# Mutating a minibinder against bacterial serine acetyltransferase

Target sequence: MLQHMRERYGLEISRSTDIGPGLYLGHAYNITVNPAAIIGSNCNLHKGVTIGQENRGKRKGAPVIGNCVWIGVNATLVGRISVGNDVLIAPGAYVNCDIPSHSIVLGNPCRVIPRDNATGGYINRKVQI

Starting minibinder: RKRTFYAQLDDDTVLQVEYENGKVRAAISDVDSDNAIPVDPSEILKDEKQRDLFLFLAYLIQQ

A model of the two together, with the target as the first chain:
């Protein structure tokens, strides 16, 4: 099963990863999630997203991600960072810094724009928690 | 406690997998609609992509 999913779809998500309800995989291809990551409720992960580990320095570890986080195509989140709630991570963003709740995040290095209801109209299949 | 995971199957459809009380259930809906139609797992297994994603989500959700 898991080798087939990795080879055919590029899907690498461990059963051991702590993931809240409402996970939505948009175009479920080439999505990699480090087992040590924590993902909250109602997160949308799109094609090509990497939630990865940093092996050295102050950011050694994997991301902790809150609720209602929309992660666009080919975005990368890496290292021991915290991402809050209601965060829109733009396609192609490289995120290696802490992200406050109610933010839009874009670019490399990451640039953070405060925004109320940042994910409004974006979160697919939001479940009641 | 009920948990629900989703995967988009194509441009038009979404697979929904629910886990509650030790049981896994599947449903299909349009991307633009929240109205999911329950699907017997035996019907899911007939299509290769639906089968693969159903089994993958079912594997993840039962942690």
């Amino acid at each position: 099963m898991l080798q087939h999913m990795r080879e055919r779809y590029g899907l690498e998500i461990s059963r051991s990863t702590d993931i809240g309800p409402g996970l939505y995989l948009g175009h479920a291809y080439n999505i990699t999630v480090n087992p040590a990551a924590i993902i909250g409720s109602n997160c949308n992960l799109h094609k090509g997203v990497t939630i990865g580990q940093e092996n050295r320095g102050k950011r050694k570890g994997a991301p902790v991600i809150g609720n209602c986080v929309w992660i666009g195509v080919n975005a990368t989140l890496v290292g021991r960072i915290s991402v809050g709630n209601d965060v829109l991570i733009a396609p192609g963003a490289y995120v290696n810094c802490d992200i406050p709740s109610h933010s839009i995040v874009l670019g490399n290095p990451c640039r953070v724009i405060p925004r109320d209801n940042a994910t409004g109209g974006y979160i697919n299949r939001k479940v009641q928690i | 406690r009920k948990r629900t995971f989703y995967a988009q199957l194509d441009d038009d459809t979404v697979l929904q997998v629910e886990y509650e009380n030790g049981k896994v259930r599947a449903a299909i809906s349009d991307v633009d609609s929240d109205n999911a139609i329950p699907v017997d797992p035996s019907e899911i297994l007939k299509d290769e992509k639906q089968r693969d994603l159903f089994l993958f989500l079912a594997y993840l959700i039962q942690q």

The target was a bacterial serine acetyltransferase. The starting binder laid its first strand alongside target L23–L25, pairing backbone to backbone. Its second helix rested against target L2, M5, Y9, L11 and I13, while its third strand and the following loop hydrogen-bonded to target R125. All structures and binding effects described here were predicted by computation, not measured.

Each design was made from, and compared with, the best one so far, called the current lead.

## Y6W

Y6W was predicted to be advantageous. The tyrosine, in the binder's first strand, had touched target Y24, R125 and V127. Tryptophan kept those contacts and the backbone bonds to target L23 and L25, and also reached G22 and K126. Its broader ring probably covered this surface more fully. This design became the current lead.

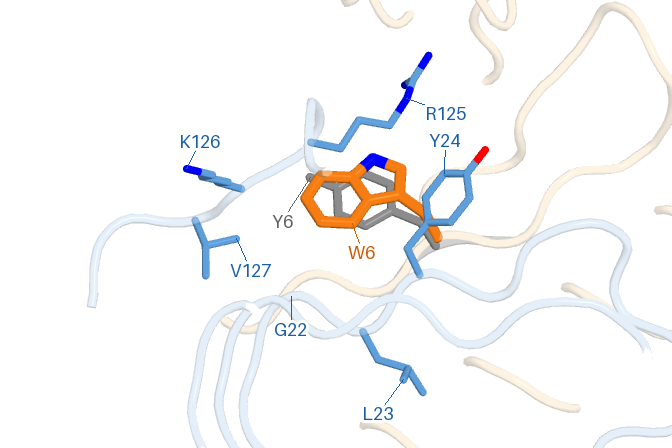
Y6W beside target G22, L23, Y24 and R125–V127, with the old side chain gray, the new one orange and target residues blue. Throughout, dashed lines are the polar contacts of just the one model drawn; only those that persist from model to model count as bonds in the text.

## V31W, S33E, D52V and Q63W

Computed binding went down sharply with V31W, S33E, D52V and Q63W. In the binder's second helix, D52 had hydrogen-bonded to target H4 and Y9; valine, lacking polar side-chain atoms, merely touched Y9. Binder E33 lost the backbone bond to target R125, W31 added no contact, and W63 only grazed target R15. The lost hydrogen bonds were plausible causes, but no mutation was isolated.

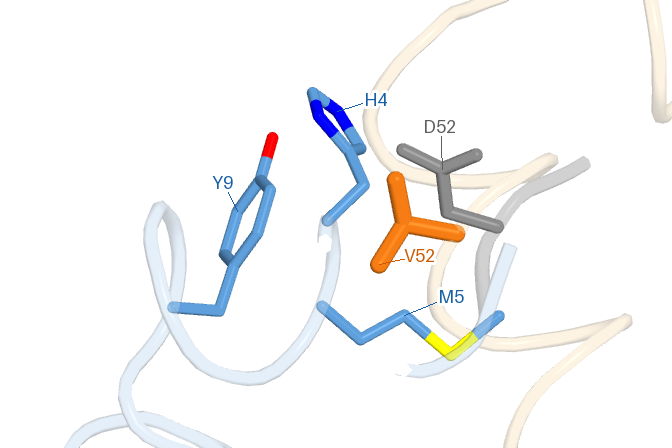
D52V with target H4, M5 and Y9.

## Q8D, V31W, F56S and Q63W

Together, Q8D, V31W, F56S and Q63W made the modelled interaction much weaker. Binder F56 had covered a hydrophobic patch of target L2, M5, L11 and I13, of which the small, polar serine reached only M5. Binder D8 gained hydrogen bonds to target Y24 and H27, while neither tryptophan added anything. Uncovering the patch may have outweighed the polar gains.

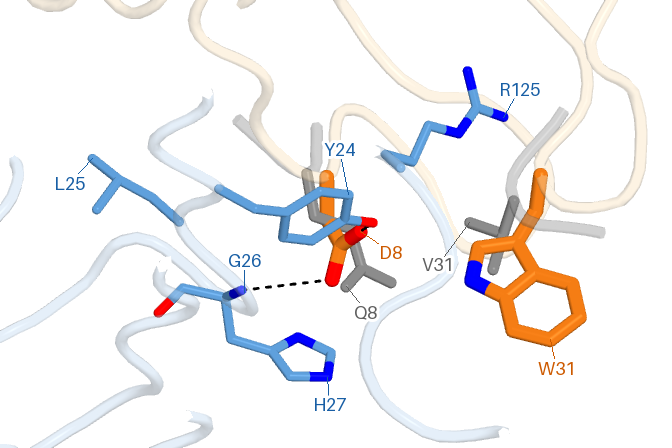
Q8D and V31W with target Y24–H27 and R125.

## A7L, A26P, D34Q and L53M

The predicted effect of A7L, A26P, D34Q and L53M was positive. Binder A7 and L53 had scarcely reached the target. Now L7, in the first strand, lay against target L25 and A28, and M53, in the second helix, met target M5, Y9, L11 and A28. Longer nonpolar side chains seemed to fill spare room there. Binder Q34 hydrogen-bonded to the backbone of target N124, while P26 made no lasting contact. The credit belonged to the group, and all four were carried forward in the new current lead.

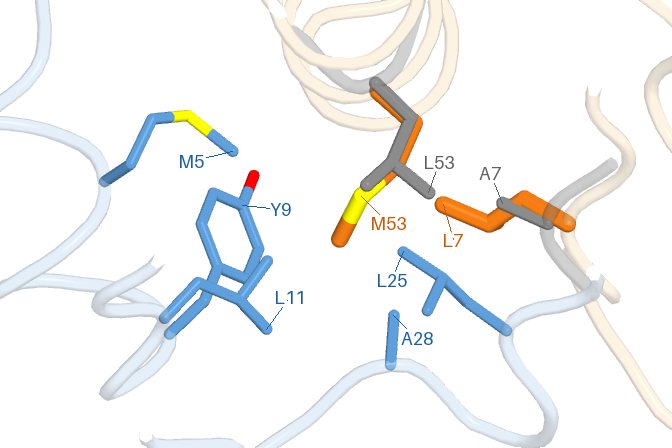
L53M and A7L among target M5, Y9, L11, L25 and A28.

## R3E, Q8P, S33M and Y59L

R3E, Q8P, S33M and Y59L were predicted to be severely damaging. Proline has no backbone NH, and binder position 8 lost its strand pairing with target L25, along with a hydrogen bond to Y24. Binder E3 and L59 gave up bonds to the backbones of target I19 and R15, respectively. Binder M33 gained contact with target Y24, apparently too little to compensate.

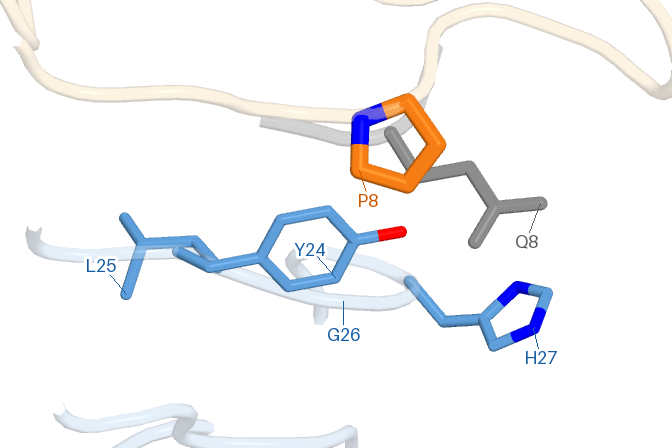
Q8P beside target Y24, L25, G26 and H27.

## F5P

F5P alone sent computed binding steeply down. The phenylalanine had rested against target P21 and L23, and proline retained only L23. Its neighbours suffered too: binder T4 lost its backbone bond to target G22, and binder W6 lost target K126 and V127. Proline probably distorted the pairing strand as well as removing an aromatic surface.

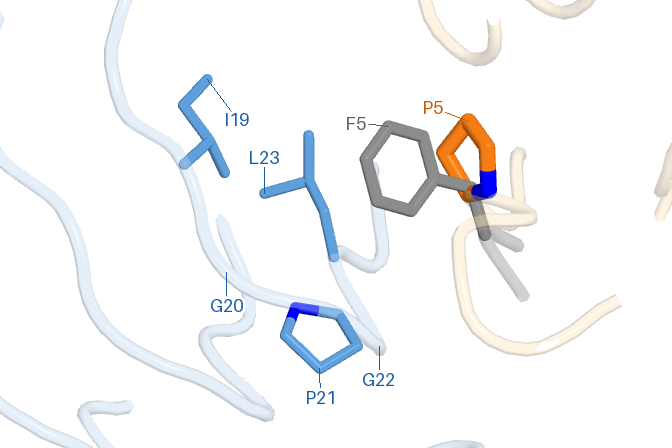
F5P with target I19–L23.

## F5V, Q8H, L60E and Q63H

The modelled interaction became far weaker with F5V, Q8H, L60E and Q63H. Binder V5 hardly reached target L23. Position 60, now charged, left the hydrophobic target I13 for M1, and binder H63 lost the bond to target T17. Binder H8 added hydrogen bonds to target H27, but the thinner nonpolar contact at positions 5 and 60 may have mattered more.

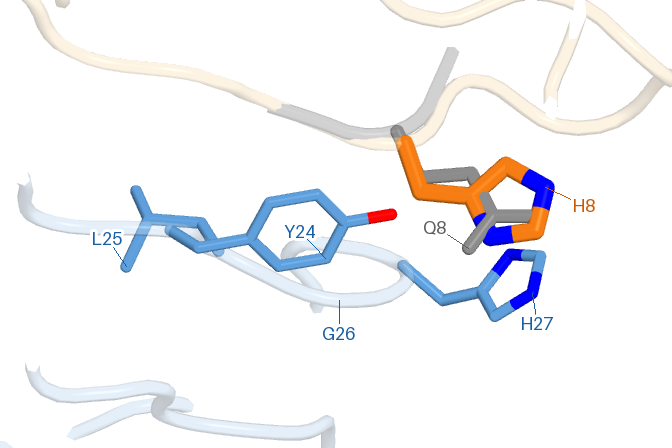
Q8H next to target Y24–H27.

## W6Q

For W6Q, the predicted effect was negative. Glutamine preserved the strand pairing and hydrogen-bonded to both the side chain and backbone of target R125, but lost contact with target G22, K126 and V127. Broad coverage appeared to be worth more here than extra hydrogen bonds.

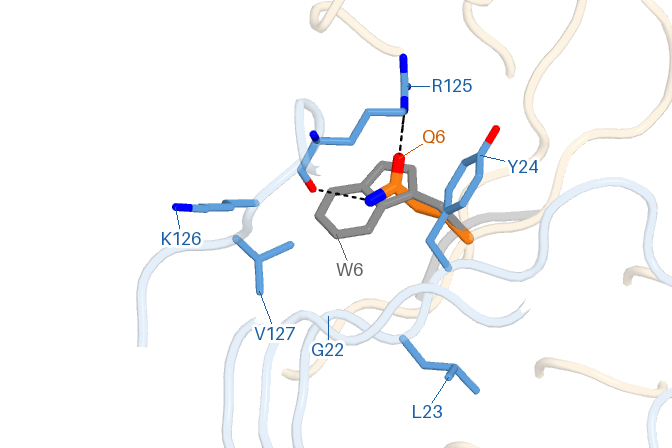
W6Q with target G22–Y24 and R125–V127.

## F5V, W6V, S29D and Q63Y

A large fall in computed binding followed F5V, W6V, S29D and Q63Y. Valine suits a strand but has little reach: binder position 5 lost target P21, and position 6 lost target G22, K126 and V127. Binder Y63 exchanged the bond to target T17 for contact with R15. A new salt bridge from binder D29 to target R125 did not rescue the combination.

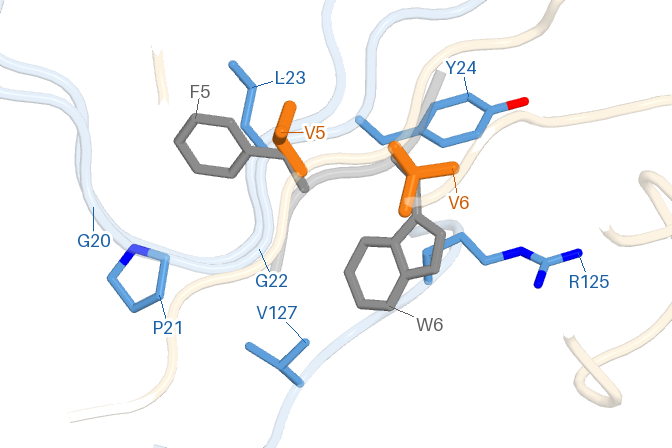
W6V and F5V with target G20–Y24, R125 and V127.

## V14M

V14M weakened the modelled interaction. In the binder's second strand, valine had touched target R125; methionine kept that contact and added Y24. Elsewhere, binder Q62 lost its backbone bond to target R15. The local contacts did not explain the decline, though methionine is more flexible and less inclined to form strands than valine.

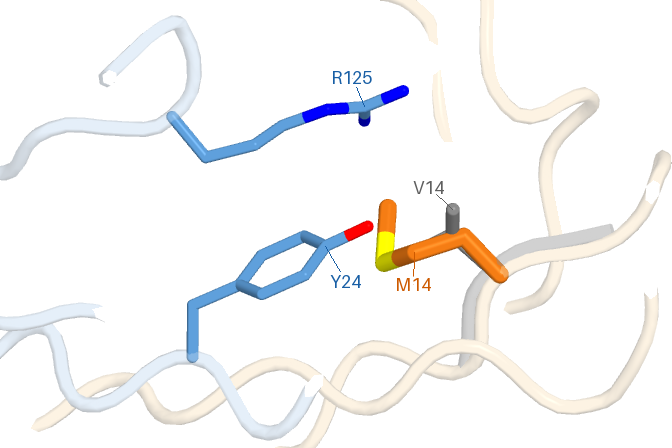
V14M beside target Y24 and R125.

## D30F, D52P, L60R and Q63L

The combination of D30F, D52P, L60R and Q63L was predicted to be highly damaging. It yielded no reliable model of the complex, so new contacts could not be assessed. Proline removed the binder side chain that had bonded to target H4 and Y9 and may have disrupted the second helix. Arginine introduced charge where binder L60 had met target I13. Either was a possible cause.

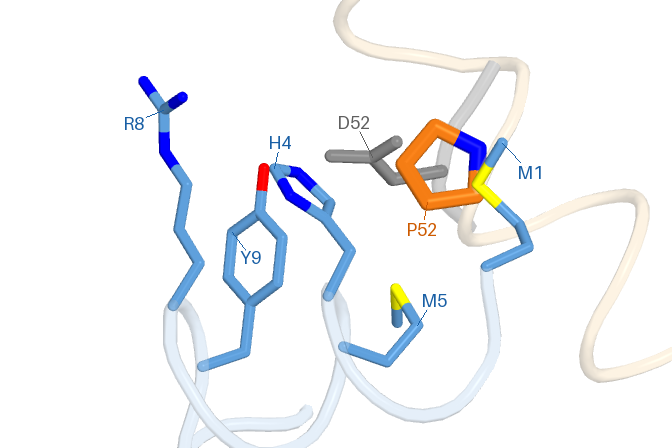
D52P with target M1, H4, M5, R8 and Y9.

## W6Y, L7A, Q34D and M53L

Computed binding went down with W6Y, L7A, Q34D and M53L, which restored the starting sequence except for P26. Binder A7 and L53 again fell short of snug contact around target A28, and binder Y6 missed target K126. Binder D34 traded the bond to target N124 for a salt bridge with R125. The result suggested that proline 26 alone could not account for the earlier gains.

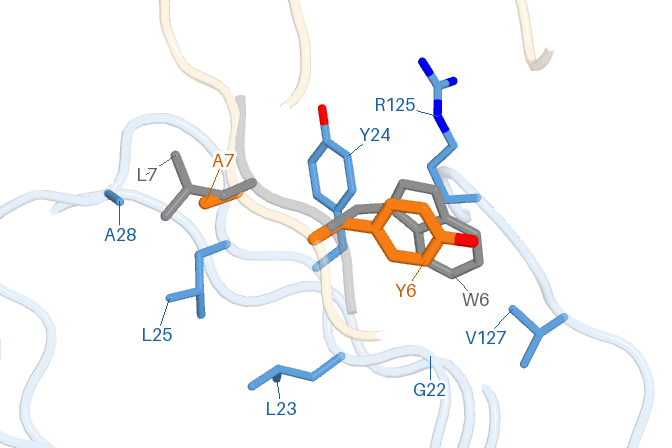
W6Y and L7A with target G22–L25, A28, R125 and V127.

## W6Y

By itself, W6Y also had a negative predicted effect. Tyrosine held most of the tryptophan's contacts but not target K126, and the bond from binder Q34 to target N124 disappeared. The larger ring thus retained its modelled advantage with binder L7 and M53 present.

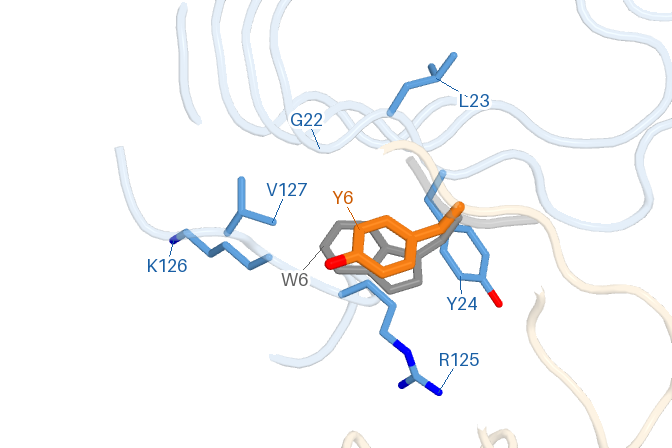
W6Y with target G22–Y24 and R125–V127.

## Y59F

Y59F was predicted to be tolerated, with binding about unchanged. Removing the hydroxyl from this residue in the binder's second helix cost a hydrogen bond to the backbone of target R15 and contacts with M1 and S14. The ring still met target L2 and R15, which apparently sufficed. The current lead kept its tyrosine.

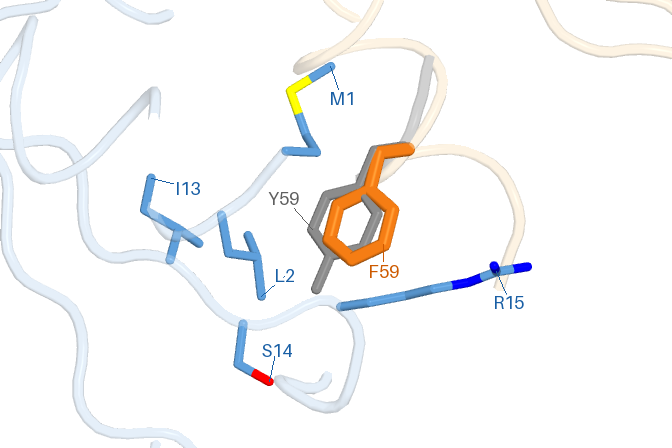
Y59F near target M1, L2 and I13–R15.

## F5D, E48Y, K49Q and M53L

With F5D, E48Y, K49Q and M53L, the modelled interaction weakened greatly. Binder D5 hydrogen-bonded to the backbone of target G22 and L23, but put a charge where an aromatic ring had met P21 and L23. Of the methionine's partners, binder L53 kept only target Y9. Binder Q49 lost target Y29, and Y48 gave up the salt bridge to target R8. Lost nonpolar contact was a likely contributor, though the mutations were not separated.

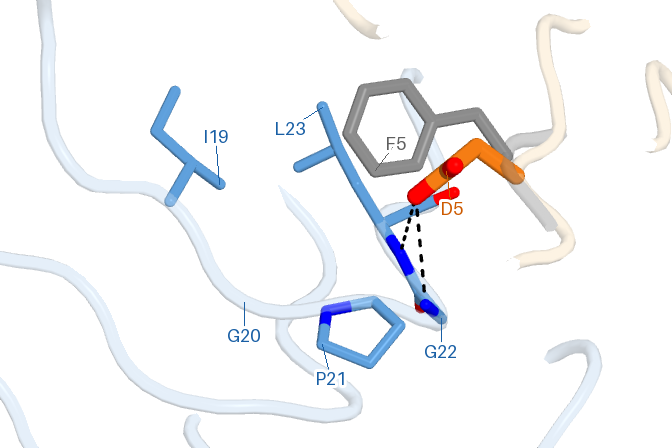
F5D beside target I19–L23.

## E48Y

On its own, E48Y left computed binding essentially level. Tyrosine, in the binder's second helix, replaced the salt bridge to target R8 with a hydrogen bond and side-chain contact. The charge pair therefore seemed dispensable, and the preceding design's decline probably involved its other mutations. E48Y was not carried forward.

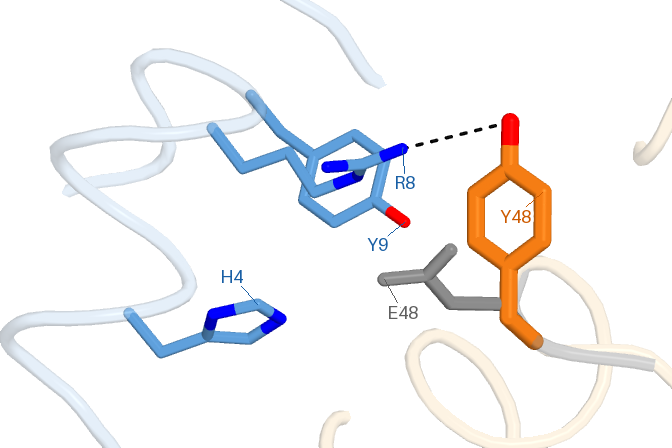
E48Y with target H4, R8 and Y9.

## F5K, D30A, L55S and Y59F

The predicted effect of F5K, D30A, L55S and Y59F was strongly negative. Binder K5 touched target L23 but lost P21, and nearby binder R3 lost its bond to target I19. Binder A30 kept the backbone bond to target R125, and S55 touched target M1. Since Y59F alone had been tolerated, suspicion fell on the others, particularly the lysine, as every design that replaced F5 had fared much worse.

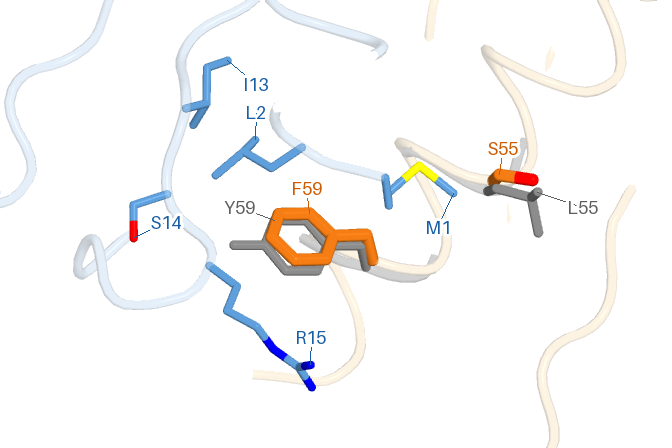
Y59F and L55S with target M1, L2 and I13–R15.

## W6A

W6A was predicted to be damaging. Alanine maintained the backbone bonds to target L23 and L25, but its methyl group touched only R125. As with glutamine and tyrosine, the pairing survived while coverage shrank, suggesting that the tryptophan side chain contributed in its own right.

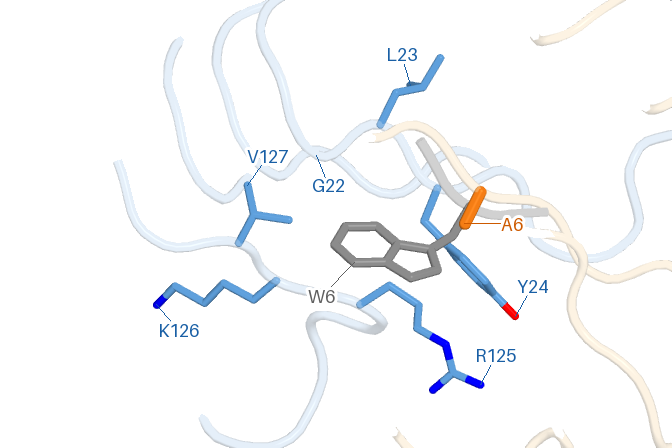
W6A with target G22–Y24 and R125–V127.

## L60F

L60F drove computed binding far down. Near the end of the binder's second helix, leucine had touched target I13, and phenylalanine extended to S14 and R15. However, binder Y59 and Q62 lost their hydrogen bonds to target R15, and binder M53 lost target A28. The bulkier ring may have shifted the helix, so that more contact at one position meant a poorer fit overall.

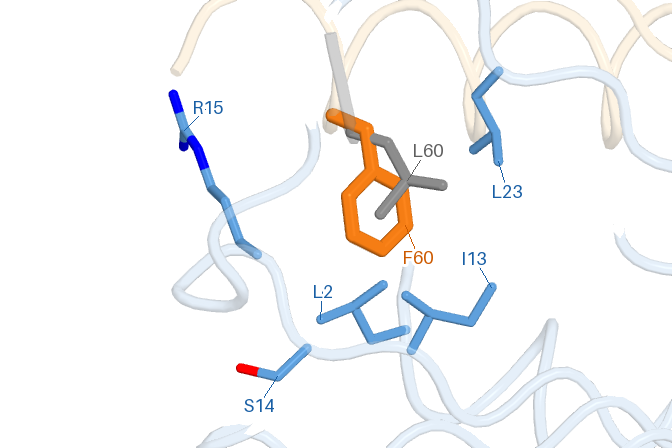
L60F among target L2, I13–R15 and L23.

## What the target wants from a binder

The best design carried Y6W, A7L, A26P, D34Q and L53M. It was predicted to bind better than the starting minibinder, and its interface was modelled with confidence.

Final sequence: RKRTFWLQLDDDTVLQVEYENGKVRPAISDVDSQNAIPVDPSEILKDEKQRDMFLFLAYLIQQ

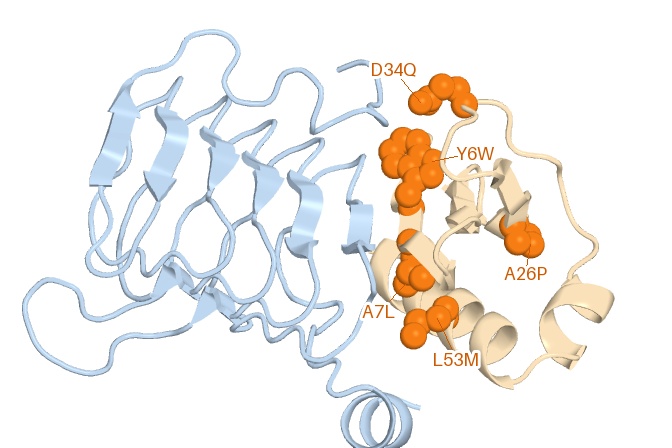
The final complex, with the target pale blue, the binder pale orange and side chains that differ from the start as orange spheres.

The predictions favored a binder strand, positions 4–8, paired with the backbone of target G22–L25. Tryptophan was preferred at binder position 6, spanning target Y24 and R125–V127; tyrosine, glutamine and alanine each did worse. Phenylalanine at position 5, against target P21 and L23, was best retained, although only proline was tested there alone.

On the hydrophobic face around target M5, L11, I13, L25 and A28, the models favored well-fitted nonpolar side chains: binder L7, M53, F56 and L60. The evidence for the first three came from combined mutations. The same caution applied to the polar contacts from binder D52 to target H4 and Y9, and from binder Q34 to target N124. Binder position 48 accepted glutamate or tyrosine, and position 59 either tyrosine or phenylalanine.

The predictions argued against proline in the pairing strand or interface helix, against small or charged replacements for the nonpolar anchors, and against phenylalanine at binder position 60 or methionine at 14. New hydrogen bonds and salt bridges did not restore computed binding in designs that had given up aromatic coverage.